A lysine on one strand of ribonuclease P protein component 1, from an unclassified Theionarchaea, is met by all three heavy-chain binding loops of the antibody Fv studied here. Beside it lies a hydrophobic patch of sheet, bordered by polar and charged residues. All structures and binding outcomes here are computed predictions, and none has been measured experimentally.

Target sequence: MIYRQLLIGKKMAVVHSTNPADLHISGRVVDETRNMVQVENGELKWLIKKNVIVLLDGQKIDGKELVGRPEDRIKR

Starting Fv: VH: EVQLVQSGAEVKKPGASVKVSCKASGYTFTDDEIHWVRQAPGQGLEWIGGIDPLRGTPKYRQKFQGRVTMTADTSTSTVYMELSSLRSEDTAVYYCARLFYGMRDDSAVFIIDVWGQGTLVTVSS VL: DVQVTQSPSSLSASVGDRVTITCRSSQSITNSNGKAYLSWYLHKPGKAPQLLIYEVSTRFSGVPDRFSGSGSGTDFTLTISSLQPEDFATYYCMQLYGGPDTFGQGTKVEIK

Numbering is sequential along each chain, and residues without a heavy-chain or light-chain label belong to the target. The lysine, K60, forms a salt bridge with heavy-chain D52 and hydrogen-bonds to the backbone of heavy-chain T30 and D31. CDR-H3 covers A13, V15 and L55, while the light chain gathers around H24. Each mutant is built on and compared with the current lead, initially this Fv.

## Heavy-chain L54F and light-chain N33D

Together, heavy-chain L54F and light-chain N33D are predicted to weaken binding. The leucine rests against I53, K60 and D62, and the asparagine hydrogen-bonds to S26 and N41. The mutant cannot be placed reliably, so neither the added bulk nor the new charge can be singled out.

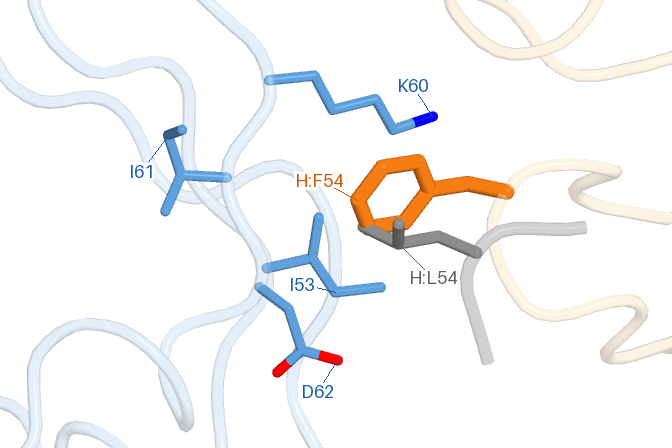
Heavy-chain L54F near I53, K60, I61 and D62, with the old side chain gray, the new one orange and target residues blue. These views use one predicted model apiece and draw its polar contacts as dashes; the text counts only contacts that most of the models share.

## Light-chain Y97V

Light-chain Y97V leaves predicted binding about the same and is not kept. The tyrosine lies against H24 and hydrogen-bonds to it through its own backbone, whereas valine only grazes L23 and H24. The ring appears dispensable.

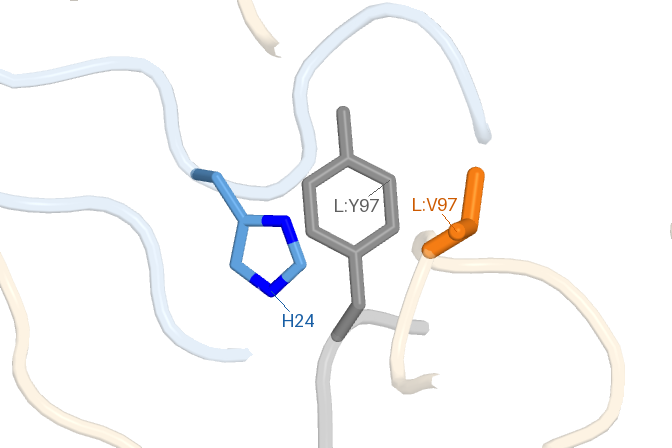
Light-chain Y97V beside H24.

## Heavy-chain G102E

With heavy-chain G102E, the modelled interface improves, and the mutant becomes the current lead. Both glycine and glutamate scarcely reach L55, but neighbouring heavy-chain Y101 gains a hydrogen bond to K60. Replacing a flexible glycine may help indirectly by steadying CDR-H3.

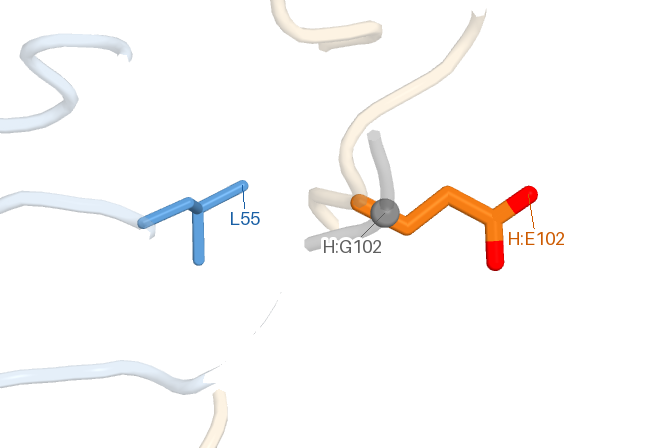
Heavy-chain G102E beside L55.

## Heavy-chain R55Y and light-chain P100I

Heavy-chain R55Y with light-chain P100I is predicted to strengthen binding greatly, and both are carried forward. In CDR-H2, the arginine contacts I53, pairs with D62 and hydrogen-bonds to the backbone of K50 and V52, but sits near the like charge of K64. Tyrosine instead lies along I53, K60, I61 and D62, bonding to the D62 backbone.

Elsewhere, heavy-chain D105 gains a salt bridge with K11, heavy-chain T57 meets H16, and the heavy-chain D106 backbone bonds to N41. Heavy-chain L54 leaves D62, and light-chain Y97 loses its bond to H24. Light-chain position 100 makes no lasting target contact in either form. Broader packing and relief of repulsion are plausible causes, although this mutant cannot separate the two mutations.

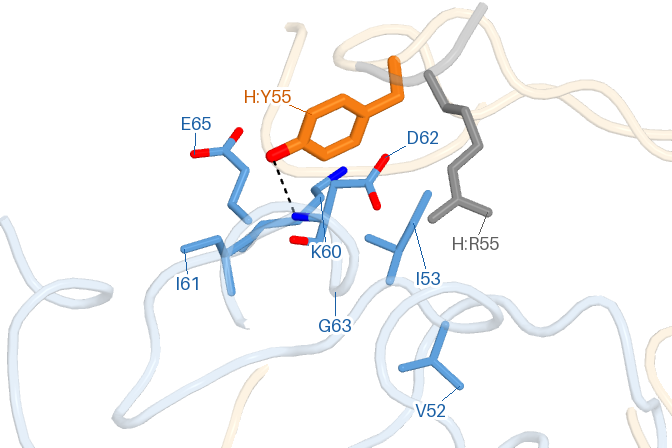
Heavy-chain R55Y among I53, K60, I61 and D62.

## Heavy-chain L54I and E102Y

When heavy-chain L54I and E102Y are combined, the modelled interface deteriorates. Their own contacts hold: the first still meets K60, and the second still skims L55. However, heavy-chain Y55 loses I61, heavy-chain T57 loses H16 and the K11 salt bridge breaks, which may outweigh a new backbone bond between heavy-chain D106 and G27. Either mutation could be responsible.

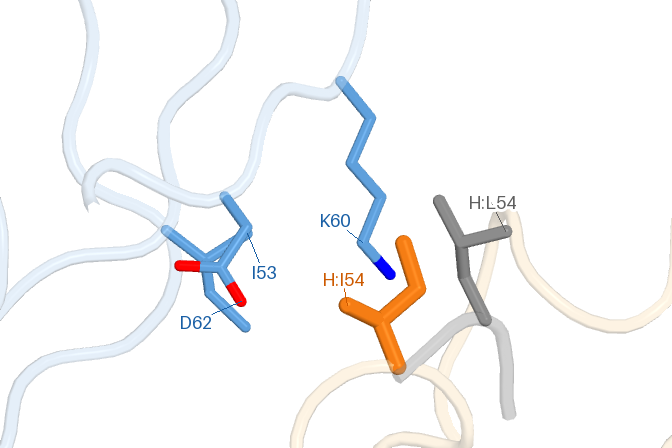
Heavy-chain L54I near I53, K60 and D62.

## Heavy-chain D52P

Heavy-chain D52P is predicted to weaken binding severely. It removes the carboxylate that pairs with K60, and no dependable bound arrangement emerges. The lost charge is a likely cause, though proline could also distort CDR-H2.

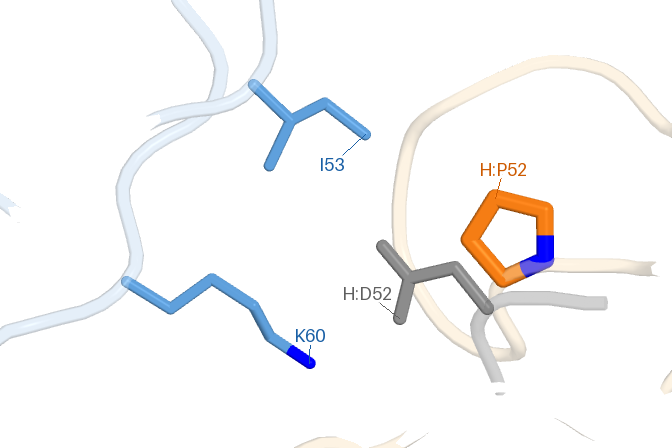
Heavy-chain D52P near I53 and K60.

## Light-chain L96I

Predicted binding weakens with light-chain L96I. Leucine only brushes H24, while isoleucine presses against it. The closer contact does not explain the result.

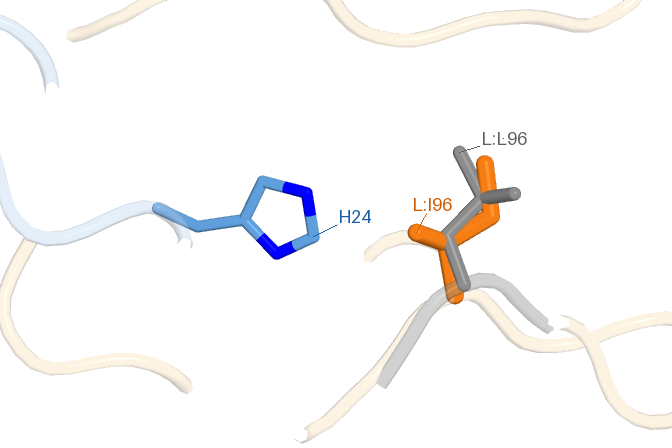
Light-chain L96I beside H24.

## Heavy-chain Y101V

After heavy-chain Y101V, the modelled interface deteriorates sharply. Tyrosine spans V15, L55 and K60 and hydrogen-bonds to the lysine, whereas valine retains only L55. A long ring with a polar tip seems suited to this boundary between hydrophobic sheet and charge.

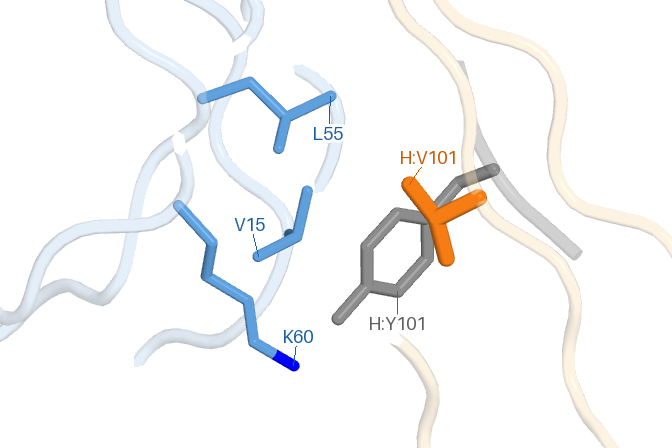
Heavy-chain Y101V with V15, L55 and K60.

## Heavy-chain D52L

Heavy-chain D52L is predicted to weaken binding greatly. Leucine roughly resembles aspartate in shape but cannot form the K60 salt bridge, and the Fv's placement becomes uncertain. Since leucine lacks proline's backbone constraint, losing the carboxylate is the simplest explanation for both mutants.

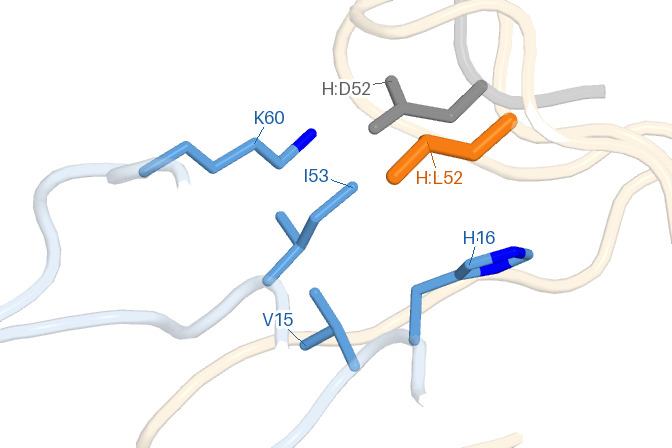
Heavy-chain D52L near V15, H16, I53 and K60.

## Heavy-chain Y55T and D105Y

With heavy-chain Y55T and D105Y, the modelled interface deteriorates markedly. Threonine keeps only I53 of the ring's partners, while the new tyrosine replaces the K11 salt bridge with a hydrogen bond from its backbone. Heavy-chain T57 also loses H16, and heavy-chain D106 loses N41. Lost packing and lost charge pairing may both contribute.

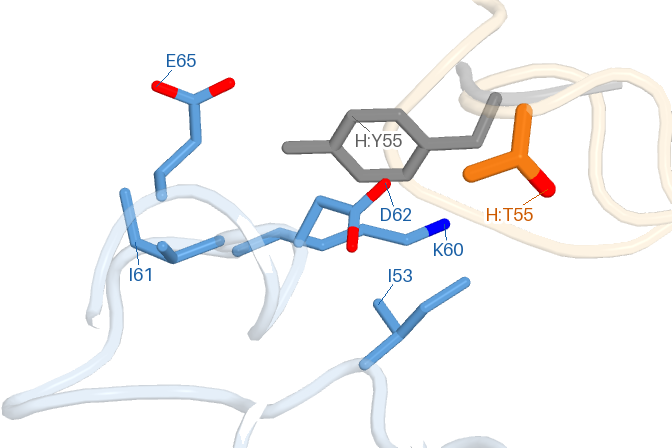
Heavy-chain Y55T among I53, K60, I61 and D62.

## Light-chain G99R

Light-chain G99R is predicted to weaken binding substantially. Glycine hardly contacts L23. Arginine hydrogen-bonds to H16, as heavy-chain E33 now does, while heavy-chain T57 loses its contact there. The new bonds do not account for the outcome; perhaps CDR-L3 needs glycine's small size or backbone freedom.

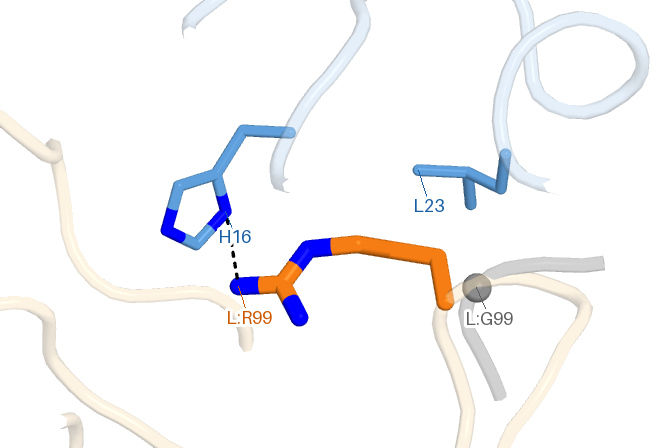
Light-chain G99R near H16 and L23.

## Heavy-chain S107N

Heavy-chain S107N is predicted to strengthen binding and joins the current lead. Serine merely skims S26, whereas the longer asparagine hydrogen-bonds to N41. Heavy-chain D106 gains a backbone-to-backbone bond with G27, and light-chain N31 and N33 settle against I25. Heavy-chain T57 loses H16, and light-chain N33 gives up a hydrogen bond to S26. The amide may help anchor CDR-H3 alongside the target strand.

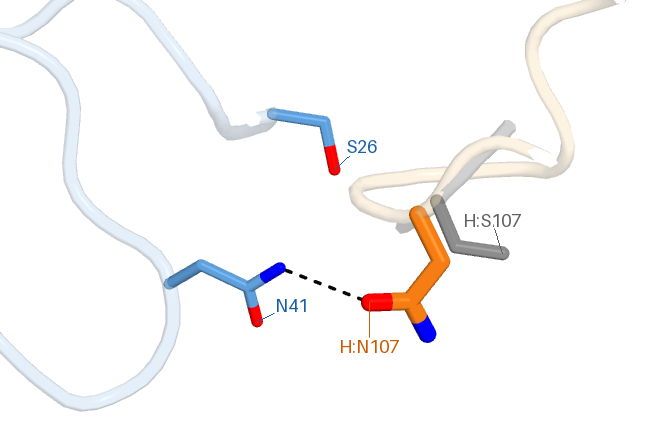
Heavy-chain S107N beside S26 and N41.

## Light-chain N31W

Light-chain N31W makes the modelled interface deteriorate severely. Asparagine fits against I25, but tryptophan only glances off H24. Nearby light-chain N33 loses both I25 and its bond to the S26 backbone, suggesting that the large ring unseats CDR-L1.

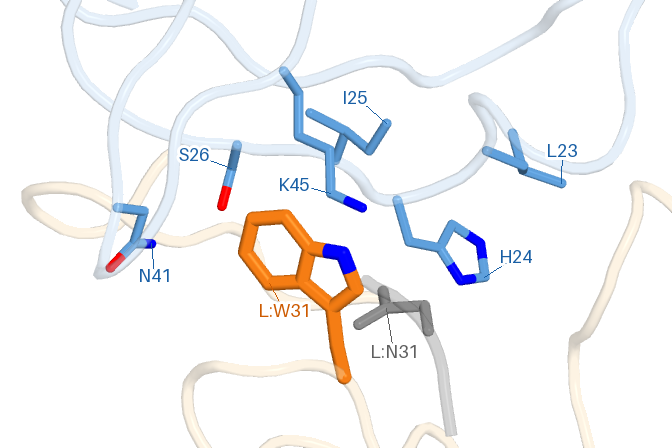
Light-chain N31W near H24, I25, S26 and N41.

## Heavy-chain D105M

With heavy-chain D105M, predicted binding weakens. The salt bridge to K11 gives way to a hydrogen bond from the methionine backbone. Heavy-chain D106 also loses its bonds to S26 and G27, and heavy-chain N107 its bond to N41. The charge pair may therefore position this whole stretch of loop.

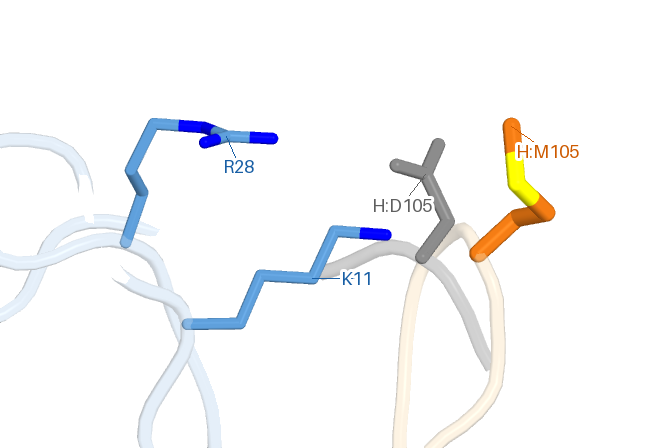
Heavy-chain D105M near K11 and R28.

## Heavy-chain N107Y

Heavy-chain N107Y is predicted to weaken binding sharply. The N41 hydrogen bond disappears, leaving tyrosine in faint contact with S26. Heavy-chain D106 loses its bonds to S26 and G27, and light-chain N31 leaves I25. This polar spot apparently suits an amide, which reaches farther than serine without the bulk of a ring.

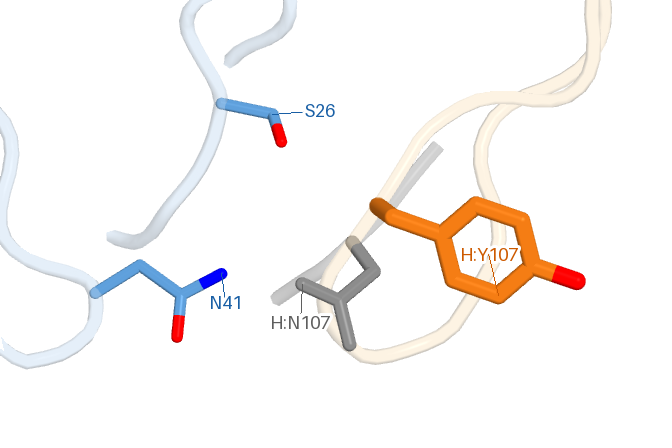
Heavy-chain N107Y beside S26 and N41.

## Heavy-chain Y55K

Under heavy-chain Y55K, the modelled interface deteriorates greatly. Lysine contacts H16 and I53, pairs with D62 and bonds to the K50 backbone, but gives up the ring's hold on K60, I61 and the D62 backbone. Although heavy-chain L54 and N107 find new contacts, CDR-H3 loses its K11 salt bridge and its bonds to N41. Pairing with D62 seems a poor exchange for aromatic packing.

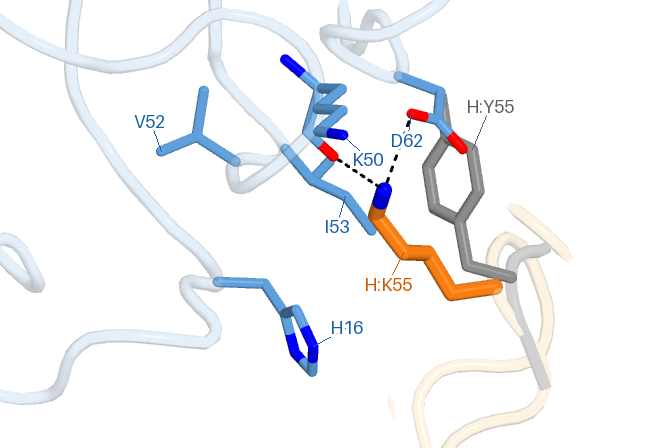
Heavy-chain Y55K near H16, K50, I53 and D62, with the old binder superimposed on the new pose.

## Heavy-chain Y55R and D105G

Combining heavy-chain Y55R and D105G is predicted to weaken binding severely. Arginine keeps I53 and forms a salt bridge with D62, but no longer covers K60 or I61. Glycine retains only a trace of contact with K11, the aspartate's salt-bridge partner. The cost cannot be divided between the two mutations.

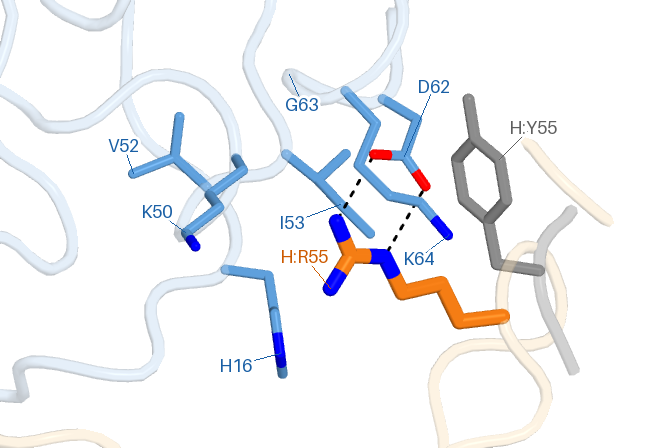
Heavy-chain Y55R near I53, D62 and K64.

## Heavy-chain Y55R

With heavy-chain Y55R alone, the modelled interface again deteriorates sharply. Arginine trades the ring's K60 and I61 contacts for a D62 salt bridge and bonds to the backbone of K50 and V52. Heavy-chain L54 and M103 gain packing, but the K11 salt bridge and the bonds from heavy-chain D106 to G27 and N41 are lost. Because light-chain I100 remains, this reversal shows that the tyrosine matters to the prediction in its own right.

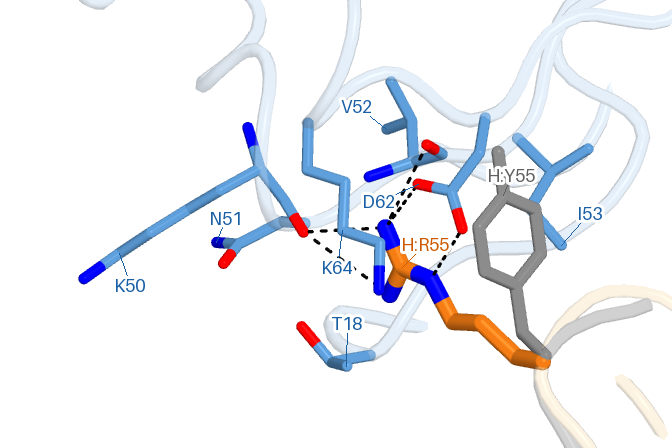
Heavy-chain Y55R near K50, V52, I53 and D62, with the old binder superimposed on the new pose.

## What the target asks of a binder

The best design overall carries heavy-chain R55Y, G102E and S107N with light-chain P100I, and is predicted to bind far more strongly than the starting Fv.

Final Fv: VH: EVQLVQSGAEVKKPGASVKVSCKASGYTFTDDEIHWVRQAPGQGLEWIGGIDPLYGTPKYRQKFQGRVTMTADTSTSTVYMELSSLRSEDTAVYYCARLFYEMRDDNAVFIIDVWGQGTLVTVSS VL: DVQVTQSPSSLSASVGDRVTITCRSSQSITNSNGKAYLSWYLHKPGKAPQLLIYEVSTRFSGVPDRFSGSGSGTDFTLTISSLQPEDFATYYCMQLYGGIDTFGQGTKVEIK

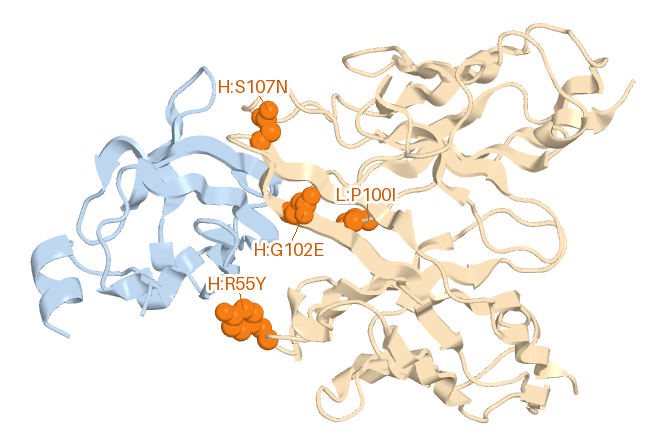
The whole final complex, with the target pale blue, the binder pale orange and side chains that differ from the start as orange spheres.

The predictions favor surrounding K60 with a carboxylate at heavy-chain 52 and tyrosines at heavy-chain 55 and 101, whose rings also cover I53, I61, V15 and L55. Heavy-chain M103 and F110 extend this hydrophobic cover, though neither is varied. Along the polar border, the predictions favor aspartate at heavy-chain 105 for K11 and asparagine at heavy-chain 107 for N41, with the backbone between them bonded to S26 and G27. Glutamate is preferred to glycine at heavy-chain 102, apparently for an indirect reason.

The changes to avoid are removing the acids that face K60 and K11, shortening either heavy-chain tyrosine, and putting a positive charge at heavy-chain 55, even one that pairs with D62. Bulky side chains at heavy-chain 107 and light-chain 31 and 99 also fare poorly. In these models, a new contact is best judged together with what its neighbours gain or lose.